# Antibody Fv variants against a HicA family toxin

The target is a bacterial type II toxin-antitoxin system HicA family toxin: MPLKPLHFREVIRKLEAAGFEEISQKGSHVKFGKSTDEGTLTAIVPRYREITIGTLGSILRQAGISVEEFNAL

The starting Fv, with heavy (H:) and light (L:) chains each numbered sequentially, is: VH: QVQLVQSGAEVKKPGASVKVSCKASGYIFTYDRIHWVRQAPGQGLEWMGRIIPYYGFTKYNEKFKGKATMTSDTSASTAYMELSSLRSDDTAVYYCAREDYLTWAMDYWGQGTTVTVSS VL: DIVMTQSPSTLSASVGDRVTITCKASQSVDIEVAWYQQKPGKAPKLLISDATNLASGVPSRFSGSGSGTEFTLTISSLQPDDFATYFCQQLGIRSFTFGQGTKLEIK

A model of the two together, with the target as the first chain:
């Protein structure tokens, strides 16, 4: 299933469901983190009402979440 | 239609614990978060924390860490909040509320559960 | 933590009046503010989300405005059903802080 543009609150909801927590916020961007056995994963989410597919792909790569996993959340 | 129905009023002695339930209907329980809010007599609203029912992940207001424990039972579409080591200043009305995931606003509320702690 | 400060704490008004309640955030919350109405013995009821968006079934005499740190709830022509306590709330990732409330009373 392909990615689609999402509201930033939906992206945050999915990251939190995956065990990520907010670390910090700087301007319109929120940094999320998750501790794993192999280290800390981080992802940065812009507070846009529409996060483009390109930006979402970057967020997922940072978070270490597959498109399949993300769509299931 | 969305409803949140809470368990009935409780009278407890200091040192006891209480577990308040919040049964949801009219939506898919695992899709939305449940918040807990308290209101002491004559006072305002105070956010206590929330649970993500799908995974059981919780976030607490720092003030209530160690006092409140939030859980859920997805098979029963029910959220719970347990208060431990009750004191007289825990006397309050306790509400559950559903978070609308697009706005984060609490769009539906339970009727409230009065917990009275008296010696 | 972001502190939400409401003013006034109590407001006396008559049916038909235009009333305004103010909420100030200790730091910017963009538009992420909700307003609730609570009548004695009842649960709060959502009125407004995202500072300005009227919730379903809420009369159009209610409106919200503001962004950043200052927000207002306005009732354009007060009705008997509107005497209640009103709360603002910041909607955050880490916490969901309420203002202390404004009691709207019959004059």
């Amino acid at each position: 299933m392909p990615l689609k543009p999402l509201h930033f609150r939906e992206v945050i909801r999915k990251l939190e469901a995956a065990g990520f927590e907010e670390i910090s916020q700087k301007g319109s961007h929120v940094k999320f983190g998750k501790s794993t056995d192999e280290g800390t994963l981080t992802a940065i989410v812009p507070r846009y009402r529409e996060i483009t597919i390109g930006t979402l792909g970057s967020i997922l790569r940072q978070a270490g979440i597959s498109v399949e996993e993300f769509n299931a959340l | 239609q969305v409803q949140l129905v809470q368990s009935g009023a409780e009278v407890k002695k200091p040192g006891a614990s209480v577990k308040v339930s919040c049964k949801a209907s009219g939506y898919i329980f695992t899709y939305d978060r449940i918040h807990w809010v308290r209101q002491a007599p004559g006072q305002g609203l105070e956010w206590m924390g929330r649970i993500i029912p799908y995974y059981g992940f919780t976030k607490y207001n720092e003030k209530f860490k160690g006092k409140a424990t939030m859980t859920s039972d997805t098979s029963a579409s029910t959220a719970y909040m347990e208060l431990s080591s009750l004191r007289s200043d825990d006397t309050a009305v306790y509400y559950c509320a559903r978070e609308d995931y697009l706005t984060w606003a609490m769009d539906y509320w339970g009727q409230g559960t009065t917990v009275t702690v008296s010696s | 933590d972001i502190v939400m400060t409401q003013s006034p704490s109590t407001l006396s008004a008559s049916v038909g009046d235009r009333v305004t309640i103010t909420c100030k955030a200790s730091q910017s919350v963009d538009i992420e503010v909700a307003w609730y109405q609570q009548k004695p013995g009842k649960a709060p009821k959502l009125l407004i989300s995202d500072a300005t968006n009227l919730a379903s079934g809420v009369p159009s005499r209610f409106s919200g405005s503001g962004s950043g740190t200052e927000f207002t709830l306005t009732i354009s022509s007060l009705q008997p059903d509107d005497f209640a306590t009103y709360f603002c709330q910041q909607l955050g990732i880490r916490s969901f802080t309420f203002g202390q409330g404004t009691k709207l009373e019959i004059k």

All structures and binding effects described here are model predictions, and experiments might show something different.

1. The first mutant is L:E32D, in CDR-L1, where the glutamate forms salt bridges with target R9 and R47. The result is a large predicted gain over the starting design. Aspartate keeps both bridges, and new packing appears along the heavy chain: H:Y31 against target R13, H:Y54 against A17 and H:Y55 against A18. Holding the same charge on a side chain one methylene shorter may let the Fv settle more closely. This mutant becomes the baseline.

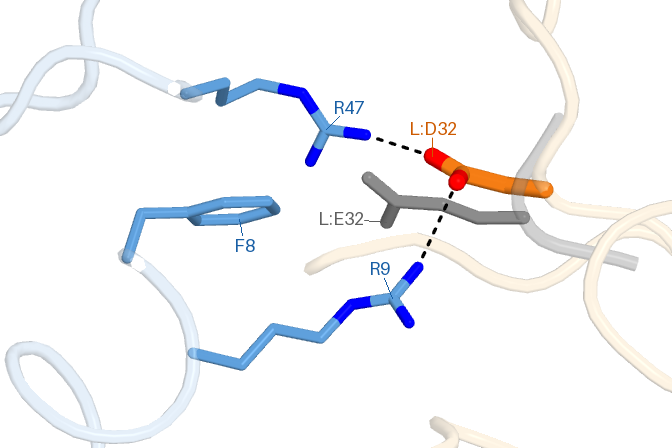
L:E32D beside target F8, R9 and R47, with the old side chain gray, the new one orange and target residues blue. Each close-up shows one of several predicted models, with close polar atoms joined by dashes; only those that persist from model to model count as bonds in the text.

2. In H:T30K + H:Y55W, the CDR-H1 threonine has no stable target contact, while the CDR-H2 tyrosine lies against target A17, A18 and G19. The modelled interface improves. H:K30 also finds no steady partner, but H:W55 retains the packing and hydrogen-bonds to the backbone of target E16 and A17. Nearby, H:D32 gains a salt bridge to target R13, H:Y31 moves from R13 to A17, and H:Y54 leaves A17. The indole plausibly suits this helix end, where backbone carbonyls tend to be exposed, although the pair alone cannot apportion the credit. Both substitutions are carried forward.

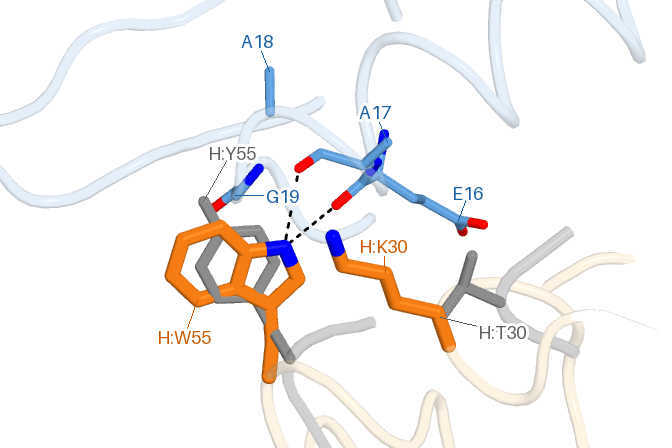
H:T30K + H:Y55W, with target E16, A17, A18 and G19.

3. H:I52F enlarges a CDR-H2 residue that rests against target E16. The substitution is predicted to be tolerated, leaving the design about level with the baseline. Phenylalanine reaches target E16 and A17, H:Y31 gains a backbone hydrogen bond to R13, and H:R50 pairs with E22. However, H:W55 loses its packing against target A17 and A18, so the changes may cancel. The baseline keeps isoleucine.

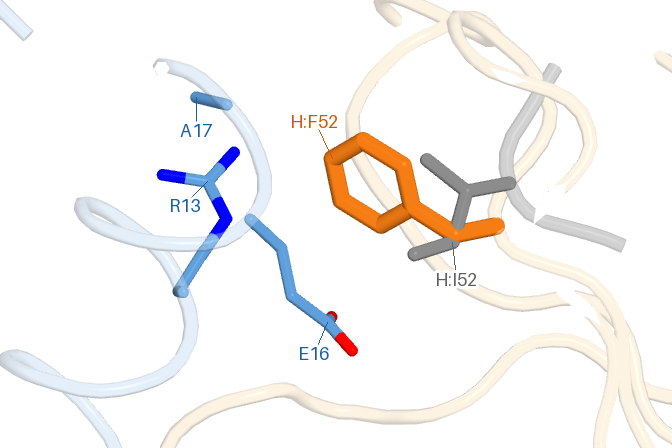
H:I52F beside target R13, E16 and A17.

4. H:I52N + H:W55Y replaces both the isoleucine against target E16 and the tryptophan spanning E16 to G19. This mutant comes out far behind in the prediction. H:N52 hydrogen-bonds to target E16, and H:Y55 still covers A17 to G19, but the tryptophan's bonds to the backbone are gone. H:Y31 also leaves target A17, while L:I93 picks up R47. The new polar contact apparently cannot make up for what is lost, though the two effects are not separated here. Neither substitution is kept.

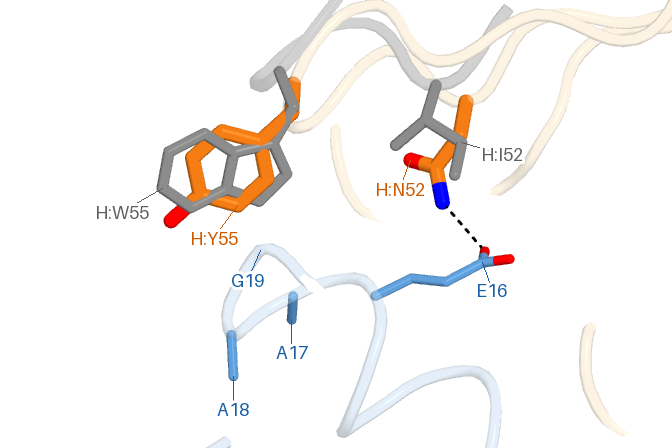
H:I52N + H:W55Y beside target E16, A17, A18 and G19.

5. H:W55L puts an aliphatic side chain in place of the indole that covers target A17 to G19 and bonds to the backbone of E16 and A17. It is predicted to weaken binding greatly. No reliable pose emerges, so leucine's contacts cannot be described. Its smaller surface and lack of a side-chain hydrogen-bond donor are plausible causes.

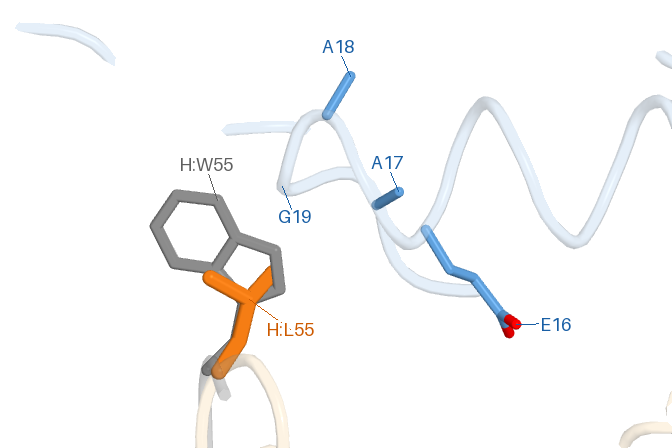
H:W55L, with target E16, A17, A18 and G19.

6. H:W55Y alone restores the starting residue where tryptophan meets target E16 to G19, with H:K30 still present. A large predicted loss follows. Tyrosine lies against target A17 and G19 and hydrogen-bonds to their backbone, but misses E16 and A18. An aromatic ring with a donor thus seems insufficient, and the indole's shape and donor position probably matter. The comparison supports tryptophan as the useful substitution in mutant 2, and shows that its removal could by itself account for mutant 4.

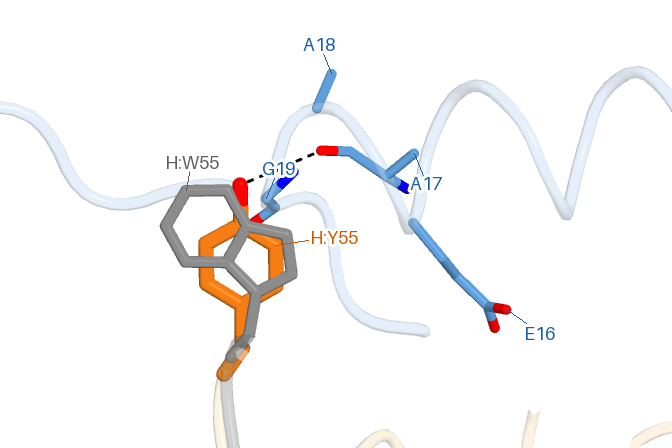
H:W55Y beside target E16, A17, A18 and G19.

7. H:Y31R + H:I52P alters the residues that lie against target A17 and E16, respectively. The modelled interface deteriorates sharply. H:R31 brings positive charge close to target R13, and H:P52 has no stable contact. Although H:R50 gains a salt bridge to target E16, H:D32 loses its bridge to R13 and H:W55 loses its hydrogen bonds to the target backbone. Charge repulsion and a proline-induced distortion of CDR-H2 could each contribute. The baseline stands.

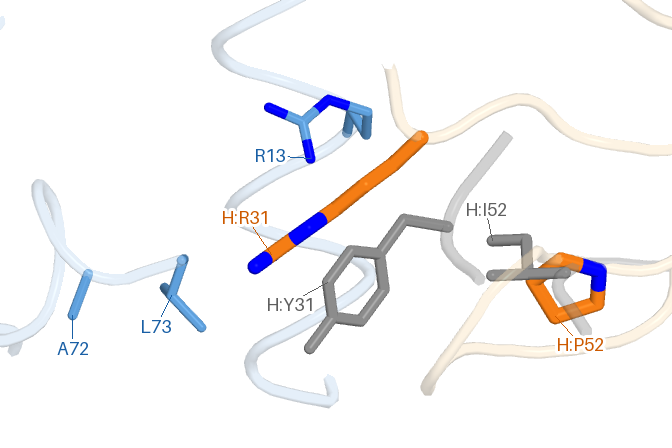
H:Y31R + H:I52P, with the old binder superimposed on the new pose and target R13, A72 and L73 drawn.

8. H:W55Q exchanges the indole over target E16 to G19 for a flexible amide. The substitution is predicted to be severely damaging. Glutamine retains only a hydrogen bond to the backbone of target A17 and packing against G19, and the bridge from H:D32 to target R13 disappears. Together with leucine and tyrosine, this suggests that the site favors a broad surface combined with a well-placed donor. Tryptophan stays.

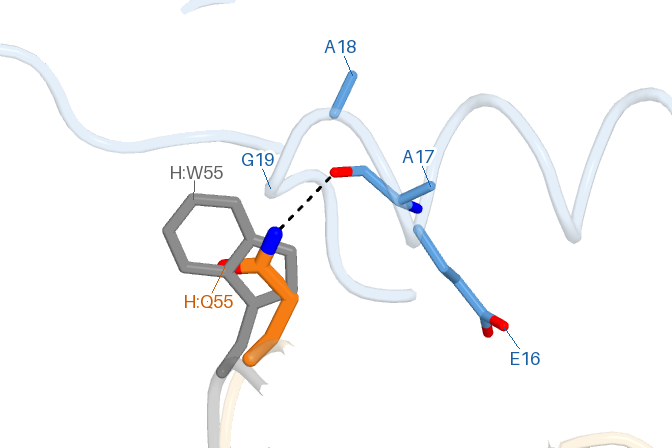
H:W55Q beside target E16, A17, A18 and G19.

9. H:Y31I + H:Y101V substitutes branched aliphatic residues for two tyrosines, one against target A17 and the other, in CDR-H3, against E10 and R13. The predicted loss is large, and the Fv cannot be placed with confidence. The smaller side chains may fail to cover the helix face, but neither can be blamed individually. Both tyrosines remain in the baseline.

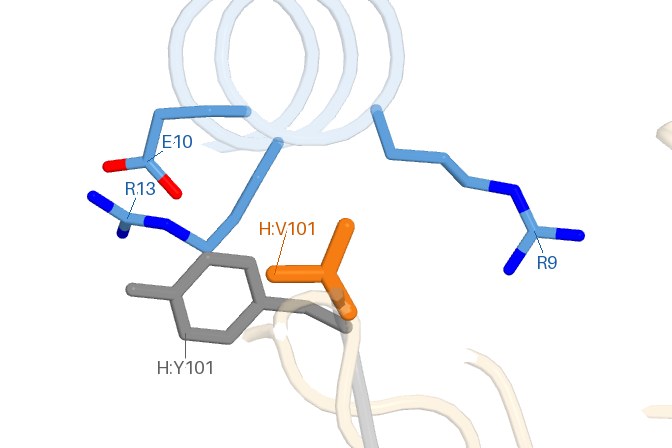
The H:Y101V substitution of this pair, with target R9, E10 and R13.

10. L:D32W replaces the aspartate that bridges target R9 and R47. The mutant comes out behind in the prediction. Tryptophan lies against target F8, R9 and R49 but cannot form salt bridges. Among these arginines, added packing appears to be worth less than a negative charge, and aspartate is retained.

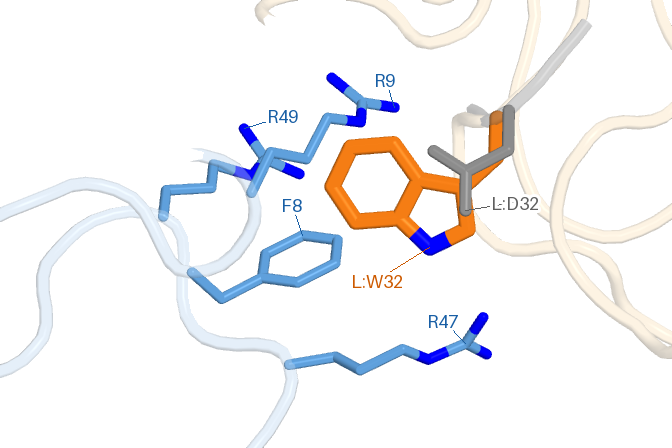
L:D32W beside target F8, R9, R47 and R49.

11. H:F57L changes a CDR-H2 ring that rests on target G19 and E21. Binding is predicted to weaken markedly, and no dependable pose is available to show new contacts. Glycine leaves the backbone accessible to a flat ring, a fit that branched leucine may be unable to reproduce. The baseline is unchanged.

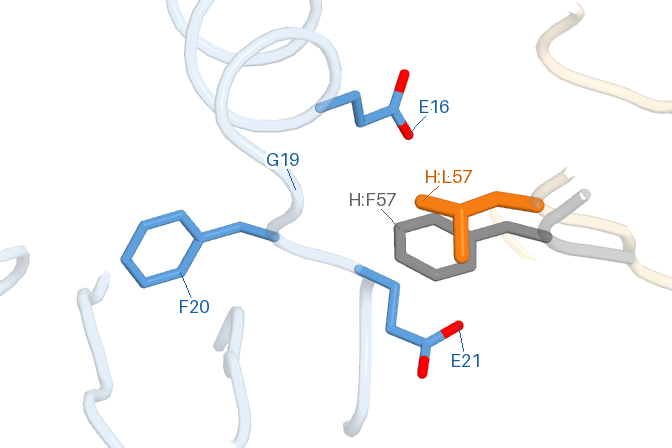
H:F57L, with target E16, G19, F20 and E21.

12. H:R50Y replaces a CDR-H2 arginine that only grazes target E16 in the baseline. The mutant falls far behind in the prediction, with its placement uncertain. So slight a contact does not explain so large an effect. Arginine might complement the nearby target acids or support the neighboring loops, and it stays in place.

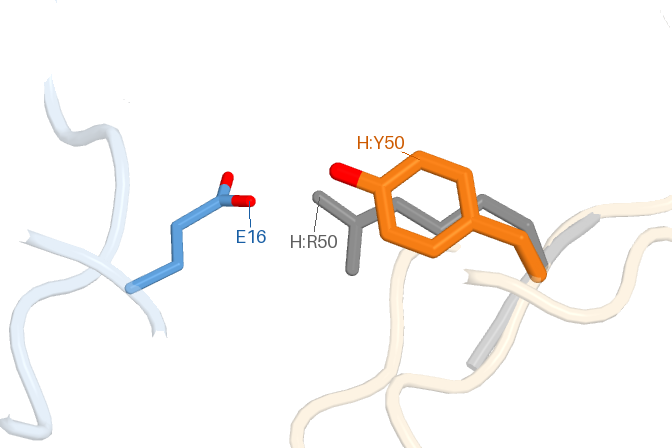
H:R50Y superimposed on the earlier design's pose, with target E16.

13. H:E99D shortens a CDR-H3 acid that has no stable contact with the target. The substitution is predicted to be advantageous. Aspartate forms a salt bridge with target R13, and H:W104 gains packing against R13 while giving up F8. Target R13 also ends up near the like charge of H:R33. The shorter side chain probably positions its carboxylate well enough to outweigh that repulsion. H:D99 joins the baseline.

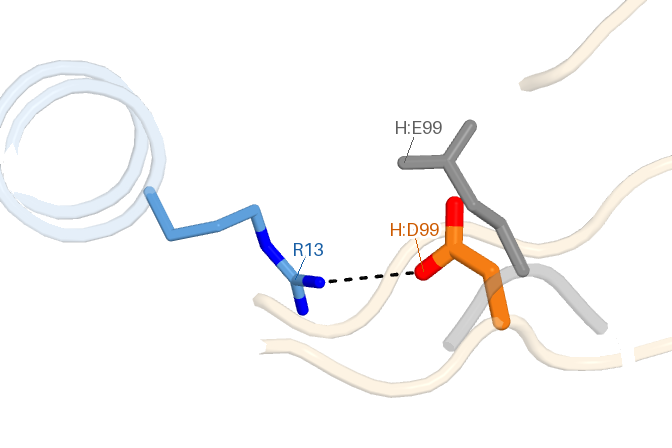
H:E99D beside target R13.

14. H:F57W enlarges the ring lying on target G19 and E21. The modelled interface deteriorates relative to the new baseline. Tryptophan adds contact with target F20, but H:W55 loses its hydrogen bond to A17 and its packing against A18, and H:K59 loses a hydrogen bond to the backbone of E22. The extra bulk seems to disturb its neighbors. Phenylalanine, flatter than leucine and smaller than tryptophan, is kept.

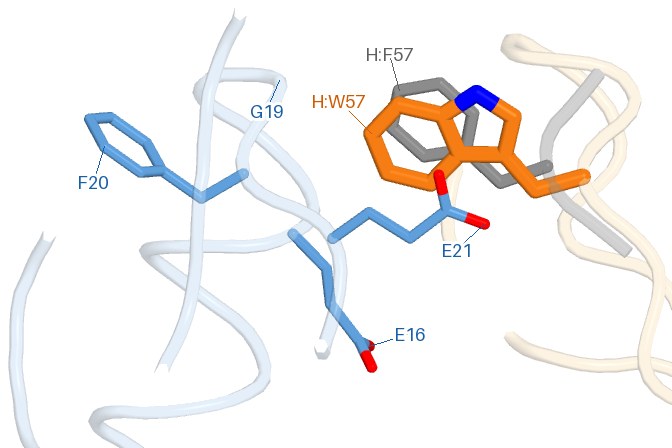
H:F57W beside target E16, G19, F20 and E21.

15. H:L102N + L:I93F alters both CDR3 loops. The leucine touches target H7 and makes a backbone hydrogen bond to R9, while the isoleucine sits among target I12, E22 and V30. The outcome is a predicted loss. H:N102 merely brushes target R9, and L:F93 lies against Q25 instead of its former partners. New packing by H:F57, H:K59 and H:Y101 appears, and H:R33 is no longer close to target R13, but the salt bridges from H:D32 to R13 and H:R33 to E16 are lost. Poorer hydrophobic fit at either position could have shifted the interface, and neither substitution is kept.

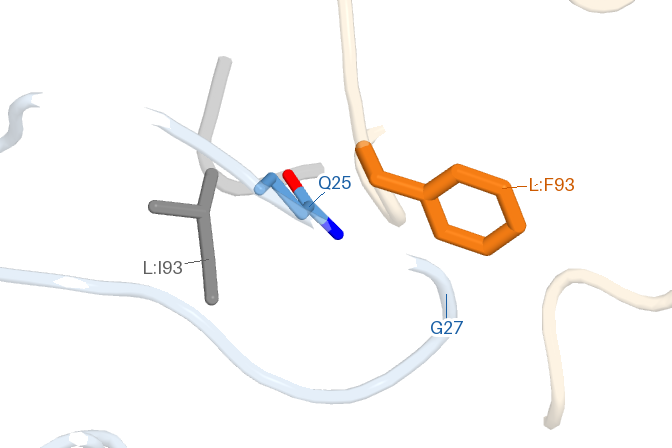
The L:I93F substitution, with the old binder superimposed on the new pose and target Q25 and G27 drawn.

The best design overall is mutant 13, which carries L:E32D + H:T30K + H:Y55W + H:E99D and comes out far ahead of the start in the prediction, with a confidently modelled interface: VH: QVQLVQSGAEVKKPGASVKVSCKASGYIFKYDRIHWVRQAPGQGLEWMGRIIPYWGFTKYNEKFKGKATMTSDTSASTAYMELSSLRSDDTAVYYCARDDYLTWAMDYWGQGTTVTVSS VL: DIVMTQSPSTLSASVGDRVTITCKASQSVDIDVAWYQQKPGKAPKLLISDATNLASGVPSRFSGSGSGTEFTLTISSLQPDDFATYFCQQLGIRSFTFGQGTKLEIK

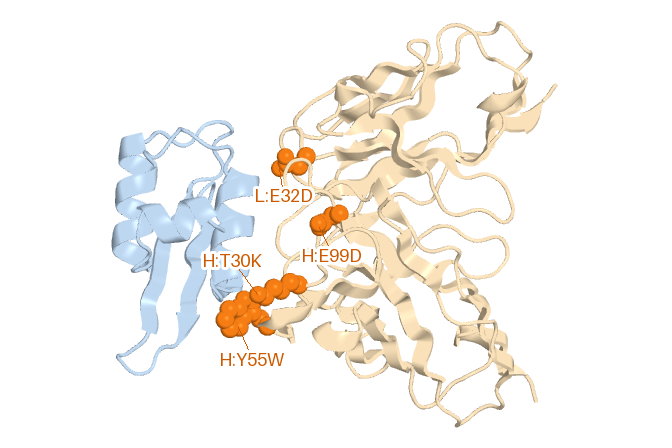
The whole final complex, with the target pale blue, the binder pale orange and side chains that differ from the start as orange spheres.

Against this target, the predictions favor short acids facing the arginines: L:D32 at target R9 and R47, L:D50 at R9, and H:D32 and H:D99 at R13. Basic side chains complement the acids, with H:R33 and H:R50 at target E16, and H:K59 and L:R94 at E22. Around the helix end, the favored rings are H:W55, which both covers and hydrogen-bonds to the stretch from target E16 to G19, and H:F57, over G19 and E21. H:Y31, H:Y101, H:L102, H:W104 and L:I93 supply further packing, although their individual contributions are not isolated. Position H:52 accepts isoleucine or phenylalanine.

The predictions disfavor smaller residues at H:55, leucine or tryptophan at H:57, tyrosine at H:50, trading the charge at L:32 for bulk, and possibly arginine at H:31 beside target R13. Extra contact brings no predicted benefit in this series when it comes at the expense of the salt bridges of L:D32 or the fit of H:W55.